The target is a DUF4404 family protein from Myxococcota: MPTRRVRELAEELARELERDGALDAETRDALAELRGEVESALEEDAPASPPSARAHGFVERFERDHPELTALVQRLADALQAAGL

The starting binder is a nanobody, numbered sequentially rather than by an antibody scheme: QVQLQESGGGLVQAGGSLRLSCAASGSNFRVFWMGWYRQAPGKEREQVAGINSRGSTNYADSVKGRFTISRDNDTVYLQMNSLKPEDTAVYYCAALVLSLGRPLHLGLYWGQGTQVTVSS

Computed backbone of the complex, before any changes:
């Protein structure tokens, strides 16, 4: 299944969001938003709910402070592209 | 960095149609959700329609059956039929974008807006 890798990475992201208490709220909200978008793209009948109206973003120090999560996000983006999502 | 560019607004008589478009451009990015919001004078900005990367859609109740959102890669369209004076507003394109450059950034990006005026 072309979506298996996407599912695996989305589950890994979910585990990291539950485990990492060091993330600031803005970063946690952004990653949760990303996870929600990925899960919606994996479901054929899910409606396309709008994102939060609040601006979300990773700050520059995130890449230095969380290299493993940064790599996970990049791998997830690659997997989404490969799956045509 | 990613930019959104709207086009297609204008003045139209009630019962008429308009087609809005919005293209995301830049380098090293991935667009997830795209959509349209509108803001009439003295009112809060409201969601009109949205579409995700798979093509699933969502519409405000006030436009269901009259407006159709569609998407081709990083370009989103809004076909507006059976326009009413209460549809008069500035229409904004929005997109949820993951920028994969430096820095890594996920955020909601907005266009500059395009005026739609429906005369009675």
């Amino acid at each position: 299944m072309p979506t298996r890798r996407v599912r695996e990475l989305a589950e890994e992201l979910a585990r990291e969001l539950e485990r990492d208490g060091a993330l600031d709220a803005e970063t946690r909200d952004a990653l949760a938003e990303l996870r929600g978008e990925v899960e919606s793209a994996l479901e054929e009948d899910a409606p396309a709910s709008p994102p939060s109206a609040r601006a979300h973003g990773f700050v520059e120090r995130f890449e230095r402070d969380h290299p493993e999560l940064t790599a996970l996000v990049q791998r997830l983006a690659d997997a989404l592209q490969a799956a045509g999502l | 960095q990613v930019q959104l560019q709207e086009s297609g607004g204008g003045l139209v008589q009630a019962g008429g149609s308009l087609r809005l478009s919005c293209a995301a451009s830049g380098s090293n990015f991935r667009v997830f959700w795209m959509g349209w919001y509108r803001q009439a004078p003295g009112k809060e900005r409201e969601q009109v329609a949205g579409i995700n990367s798979r093509g699933s859609t969502n519409y405000a109740d006030s436009v269901k059956g009259r407006f159709t959102i569609s998407r081709d890669n990083d370009t989103v369209y809004l076909q507006m039929n059976s326009l009413k004076p209460e549809d008069t507003a500035v229409y904004y394109c929005a997109a949820l974008v993951l920028s994969l450059g430096r820095p890594l950034h996920l955020g909601l990006y907005w266009g500059q807006g395009t005026q739609v005026t429906v005369s009675s």

The site spans target helices and the stretch between them. Initially, the binder's CDR1 meets target Leu34, Glu37, Leu80 and Pro50, CDR2 lies along target Ala41 to Ala48, and CDR3 reaches target Phe58, Val73 and Ala77. All structures and binding changes here are computed, not observed. Each trial makes one replacement in the template, the best binder so far.

Would changing leucine 106 to lysine give a better predicted binder?

Result: No, a far worse one. In CDR3, Leu106 rests on target Ala30 and Leu34, and its backbone hydrogen-bonds to target Gly57. The variant has no reliable pose, probably because a charge suits this nonpolar patch poorly.

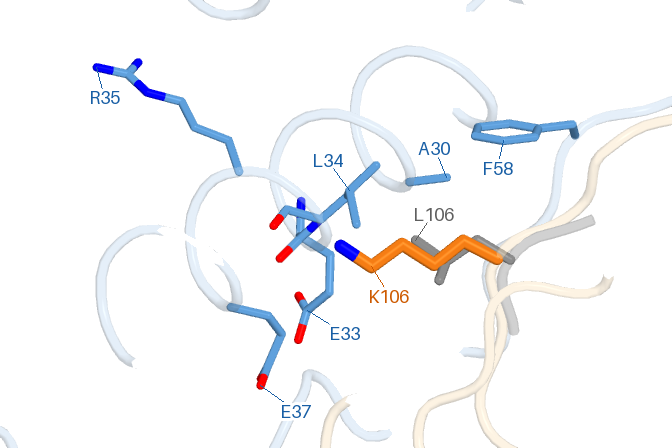
Leucine 106 to lysine, overlaid on the template's pose near target Ala30 and Leu34, with the old side chain gray, the new orange and target residues blue. Throughout, dashed lines are the polar contacts of just the one model drawn; the description keeps to bonds found in a majority of the models.

Is tryptophan 33 to phenylalanine predicted to strengthen or weaken the complex?

Result: It weakens it greatly. Trp33 in CDR1 covers target Pro50 and Pro51 and hydrogen-bonds to the backbone of target Ala48. Phenylalanine's smaller ring has no NH to donate, which may explain why no convincing complex emerges.

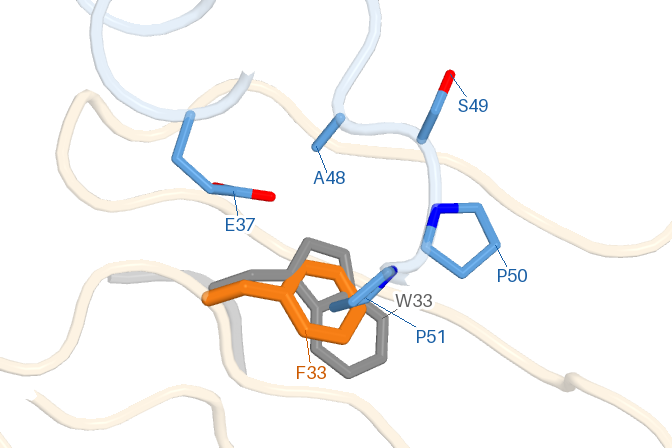
Tryptophan 33 to phenylalanine, overlaid on the template's pose near target Ala48, Pro50 and Pro51.

If glycine 101 to methionine were the only difference, would predicted binding stay the same?

Result: No, it increases, and Met101 joins the template. This CDR3 glycine only grazes target Glu63, and methionine makes no lasting target contact, so the contacts leave the gain unexplained.

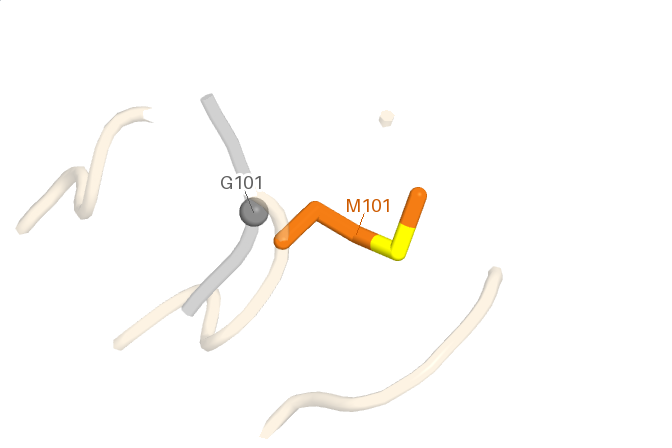
Glycine 101 to methionine, with no target residue close enough to draw.

With arginine 54 to tyrosine, is the binder expected to hold on as well?

Result: No, far less well. Arg54 in CDR2 lies against target Ala41 and hydrogen-bonds to its backbone. Tyrosine leaves the pose uncertain, suggesting that this acidic neighborhood prefers a flexible, positive donor.

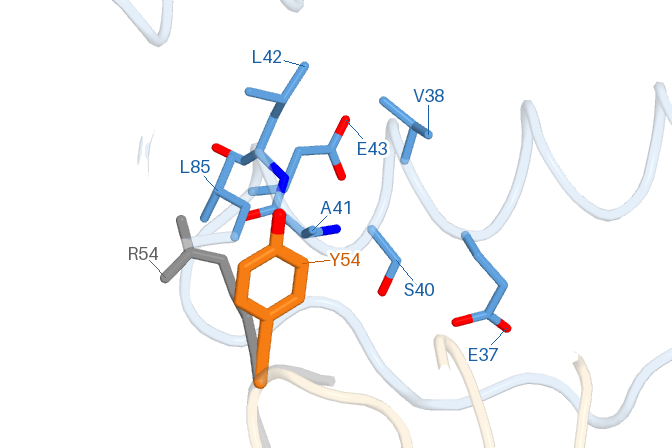
Arginine 54 to tyrosine, overlaid on the template's pose near target Ala41, Leu42 and Glu43.

Would leucine 98 to valine make a better predicted binder?

Result: No, a much worse one. Leu98 in CDR3 touches target Val73, while the variant cannot be placed reliably. Valine is also nonpolar, but may be too short to reach.

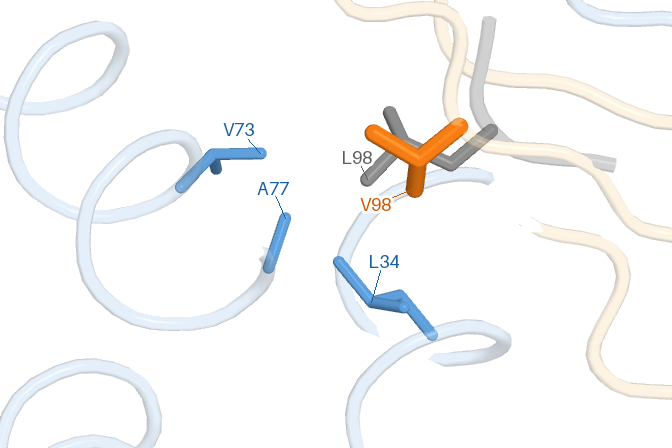
Leucine 98 to valine, near target Leu34, Val73 and Ala77.

Does leucine 98 to phenylalanine strengthen or weaken the modelled complex?

Result: It weakens it. The ring keeps the contact with target Val73 and adds target Leu34 and Ala77, while binder Leu106 loses target Ala30. With both smaller and larger side chains faring worse, fit seems to matter more than added contact.

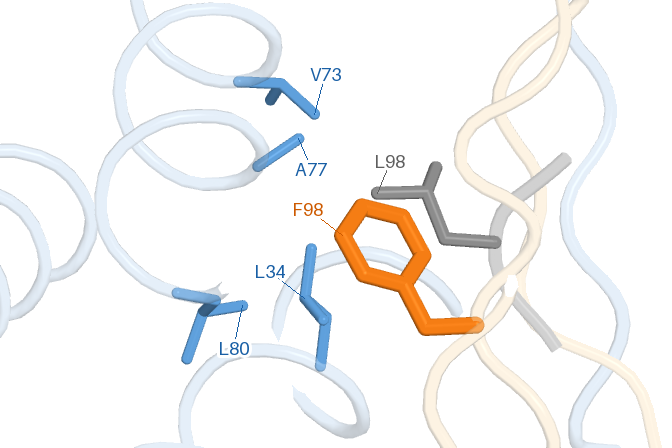
Leucine 98 to phenylalanine, near target Leu34, Val73, Ala77 and Leu80.

Would leucine 96 to tyrosine leave predicted binding unchanged?

Result: No, it increases, and Tyr96 is carried forward. Like leucine, this CDR3 tyrosine lies against target Glu33, Glu37 and Pro51, but it also hydrogen-bonds to Glu33, a likely source of the gain. Binder Arg30 picks up target Ala77 and Gln81, and binder Phe32 reaches target Val38, although binder Leu106 loses target Ala30.

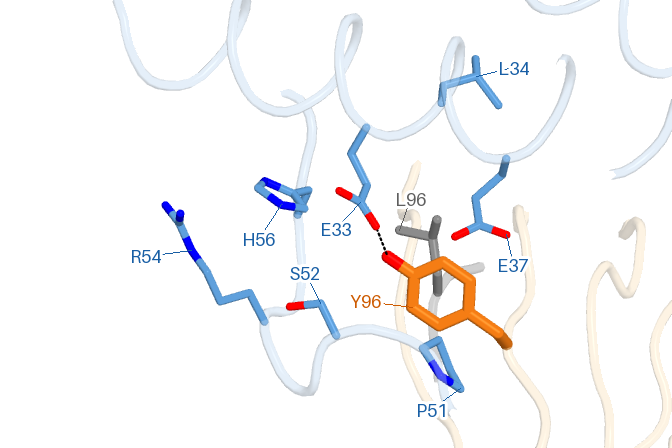
Leucine 96 to tyrosine, near target Glu33, Glu37 and Pro51.

Is the tryptophan 33 to isoleucine variant predicted to hold on as well?

Result: No, its grip is far weaker. Trp33 spans target Ala48, Pro50 and Pro51, whereas isoleucine yields no dependable pose. Like phenylalanine, it lacks the broad ring and the donor to the target's Ala48 backbone, and either could matter.

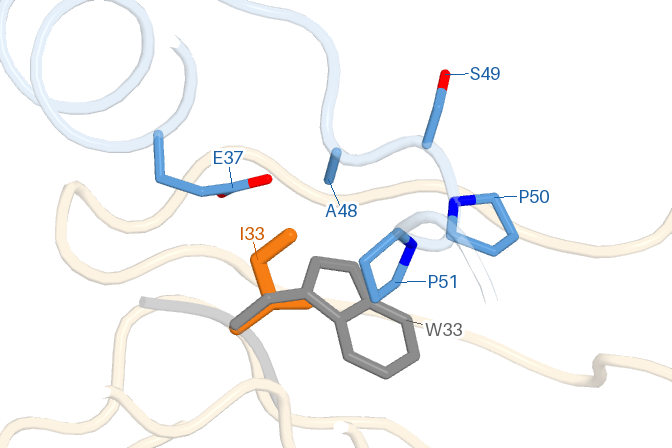
Tryptophan 33 to isoleucine, overlaid on the template's pose near target Ala48, Pro50 and Pro51.

Would leucine 100 to aspartate be expected to give a better binder?

Result: No, a far worse one. Leu100 in CDR3 sits on target Ala77, and the variant finds no clear position. Pressing a carboxylate against a nonpolar helix face is probably costly.

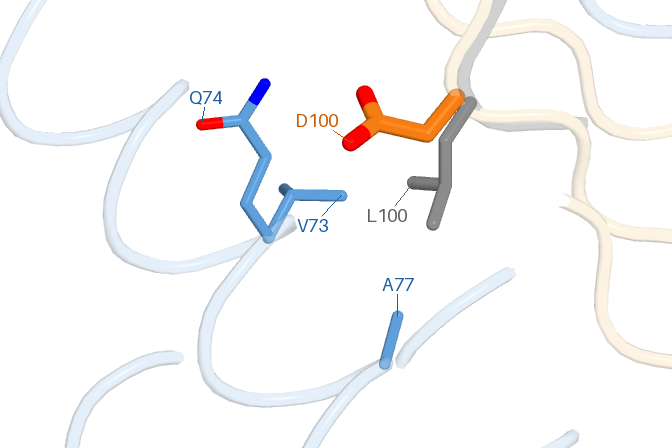
Leucine 100 to aspartate, overlaid on the template's pose near target Val73, Gln74 and Ala77.

Does tyrosine 96 to arginine strengthen or weaken the predicted complex?

Result: It weakens it sharply. Tyr96 hydrogen-bonds to target Glu33 and lies on target Glu37 and Pro51. Arginine might seem a natural partner for glutamates, yet gives no trustworthy pose, so opposite charge apparently cannot replace the ring's fit.

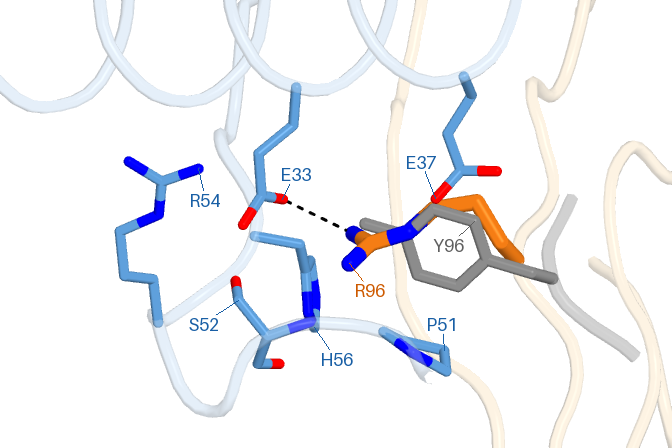
Tyrosine 96 to arginine, near target Glu33, Glu37 and Pro51.

With tyrosine 96 to serine as the only difference, would computed binding stay the same?

Result: No, it decreases. Serine still touches target Pro51 and hydrogen-bonds to target Glu37, but no longer reaches target Glu33. Binder Trp33 gains target Ser49, while binder Ser53 loses target Leu85. A hydroxyl without the ring seems insufficient.

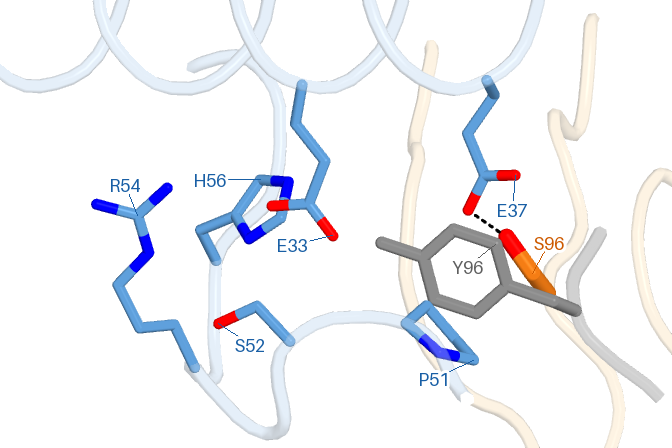
Tyrosine 96 to serine, near target Glu33, Glu37 and Pro51.

After glycine 50 to methionine, does the modelled binder hold on as well?

Result: No, less well. Gly50 in CDR2 only brushes target Ala48, whereas methionine presses on target Ala48, Ser49 and Pro50. Binder Trp33 and Asn52 lose their hydrogen bonds to the backbone of target Ala48 and Ala46, respectively, suggesting that the bulk displaces this loop.

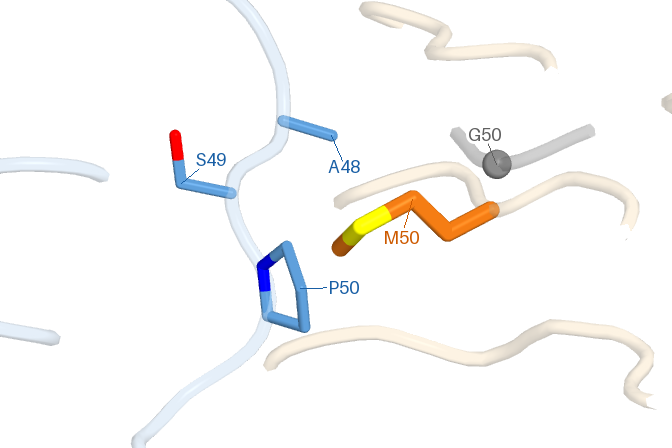
Glycine 50 to methionine, near target Ala48, Ser49 and Pro50.

Would glycine 50 to arginine produce a better predicted binder?

Result: No, a much worse one, with no settled pose. Where glycine leaves room beside target Ala48, arginine brings both bulk and charge. The target loop probably needs that space.

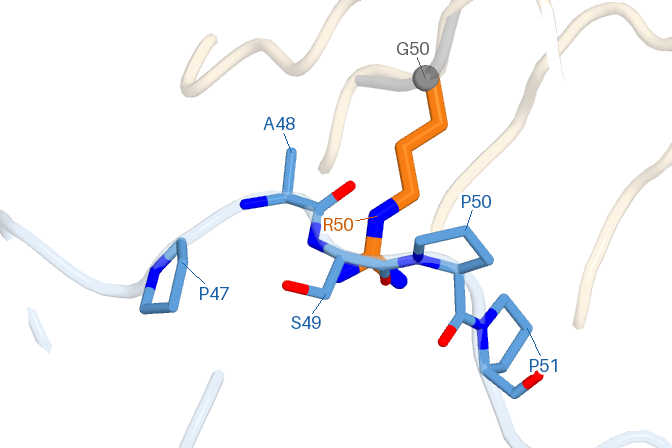
Glycine 50 to arginine, overlaid on the template's pose near target Pro47 to Pro51.

Is leucine 100 to asparagine expected to strengthen or weaken the complex?

Result: It weakens it greatly. Asparagine keeps the contact with target Ala77 and adds a hydrogen bond to target Asp78. However, binder Arg30 loses target Ala77, and binder Ser53 and Arg54 lose target Leu85. Together with aspartate, this suggests a preference for a nonpolar side chain, even over a neutral polar one.

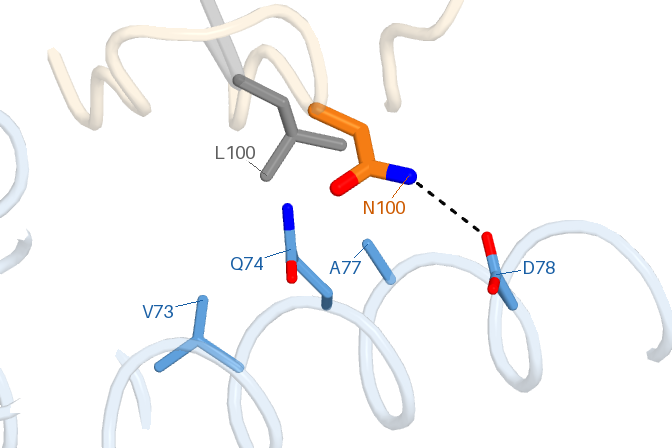
Leucine 100 to asparagine, near target Val73, Ala77 and Asp78.

If only leucine 108 to phenylalanine differed, would predicted binding remain the same?

Result: Yes, about the same, so the template keeps leucine. Leu108 in CDR3 skims target Pro51, while phenylalanine settles against target Pro51 and Ala53. Extra contact at this apparent edge seems to add little.

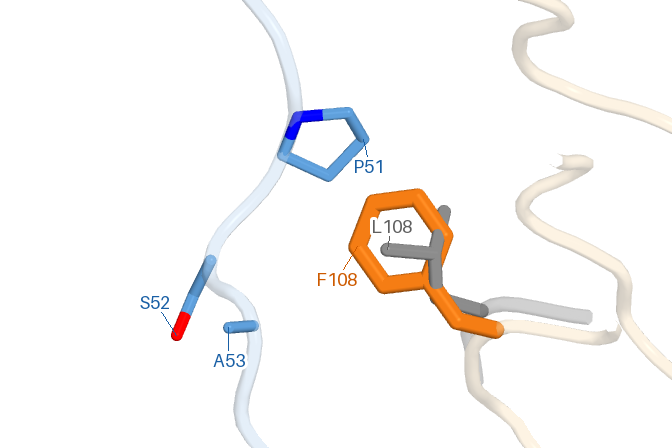
Leucine 108 to phenylalanine, near target Pro51, Ser52 and Ala53.

Is the threonine 57 to valine variant expected to hold on as well?

Result: Yes, about as well, and the template is unchanged. Both similarly shaped side chains only graze target Ala48 from CDR2, so the hydroxyl appears dispensable. Binder Leu104 loses target Val73 without evident cost.

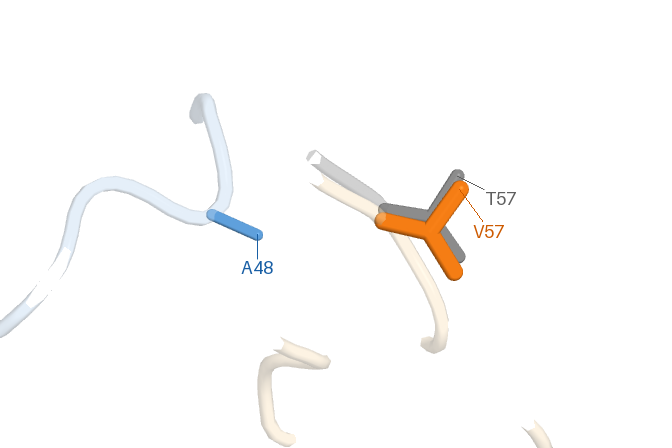
Threonine 57 to valine, near target Ala48.

Would leucine 104 to glycine give a better binder in the prediction?

Result: No, a far worse one. Leu104 in CDR3 nestles against target Phe58 and Val73, and its backbone hydrogen-bonds to target Phe58 and Glu63. Glycine removes the side chain and may loosen that backbone, plausibly explaining why the pose becomes uncertain.

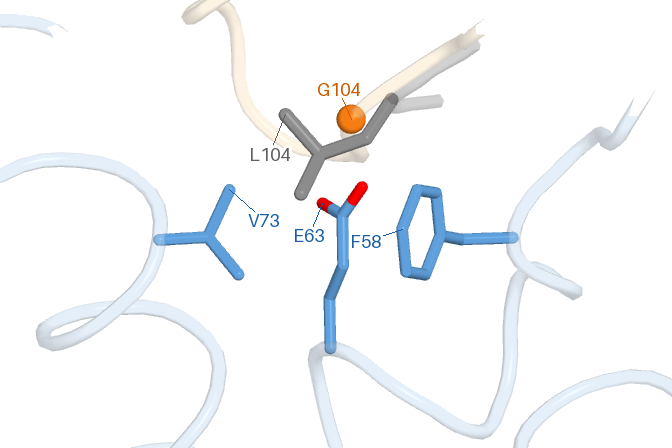
Leucine 104 to glycine, overlaid on the template's pose near target Phe58, Glu63 and Val73.

Does proline 103 to threonine strengthen or weaken the computed complex?

Result: It strengthens it, and Thr103 enters the template. In CDR3, proline scarcely meets target Phe58 and Glu63, whereas threonine rests on target Phe58 and Glu60. Binder Ser53, Arg54 and Tyr96 gain hydrogen bonds to the backbone of target Leu85, Glu43 and Ala55, respectively. Binder Leu100 loses target Ala77, binder Arg102 loses target Glu63, and binder Leu104 loses its backbone bond to target Phe58. Removing proline's constraint may let the interface resettle.

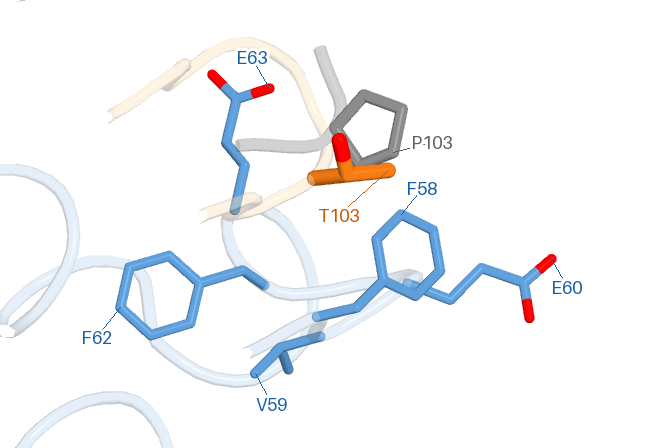
Proline 103 to threonine, near target Phe58, Glu60 and Glu63.

Would tyrosine 96 to leucine leave modelled binding the same?

Result: No, it drops steeply. Leucine touches target Glu33, Glu37 and Pro51, but cannot make tyrosine's hydrogen bonds to target Glu33 and the Ala55 backbone. Binder Trp33, Asn52 and Ser56 gain contacts along target Ala46 to Ser49, while binder Leu100 and Arg102 lose target Phe62 and binder Ser53 loses its bond to target Leu85. This reversal supports a role for tyrosine's ring and hydroxyl together.

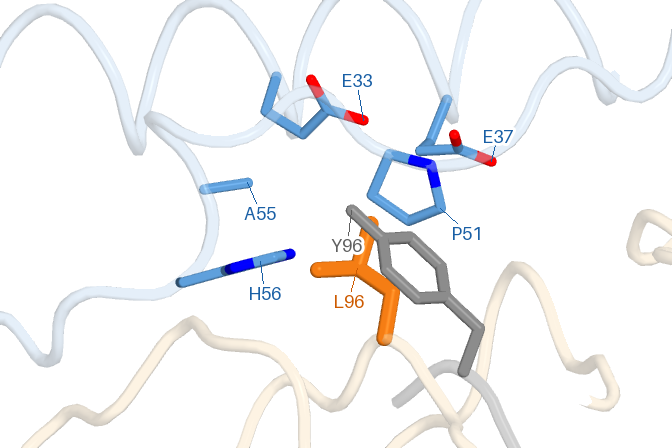
Tyrosine 96 to leucine, near target Glu33, Glu37, Pro51 and Ala55.

The best design combines leucine 96 to tyrosine, glycine 101 to methionine and proline 103 to threonine. It has a confidently modelled interface and is predicted to bind far better than the start: QVQLQESGGGLVQAGGSLRLSCAASGSNFRVFWMGWYRQAPGKEREQVAGINSRGSTNYADSVKGRFTISRDNDTVYLQMNSLKPEDTAVYYCAAYVLSLMRTLHLGLYWGQGTQVTVSS

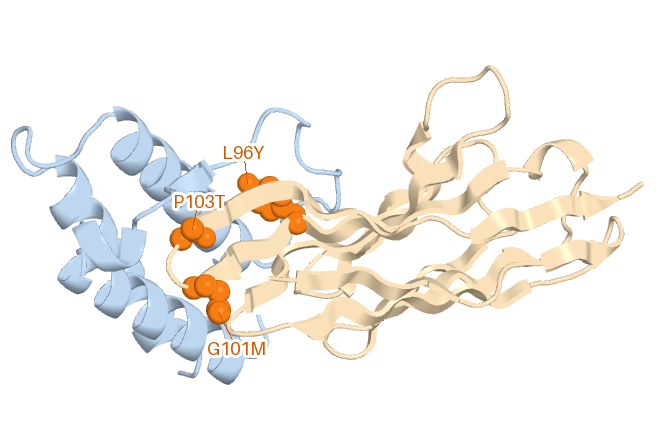
The whole final complex, with the target pale blue, the binder pale orange and side chains that differ from the start as orange spheres.

What does this target want from a binder?

The predictions favor leucines at binder positions 98, 100, 104 and 106, covering target Leu34, Phe62 and Val73. They favor large rings that also donate hydrogen bonds: Trp33 over the target's proline-rich loop and Tyr96 beside target Glu33. They also prefer Arg54 along the backbone of target Ala41 to Glu43, an open space at binder Gly50, threonine over proline at 103 and, for unclear reasons, methionine at 101. Binder positions 57 and 108 tolerate the conservative replacements tried.

The predictions argue against polar or shortened side chains among the four leucines, extra bulk at binder positions 50 and 98, and trading Tyr96 for a positive charge. Added contacts alone are a poor guide to predicted binding, especially when they come at the cost of existing ones.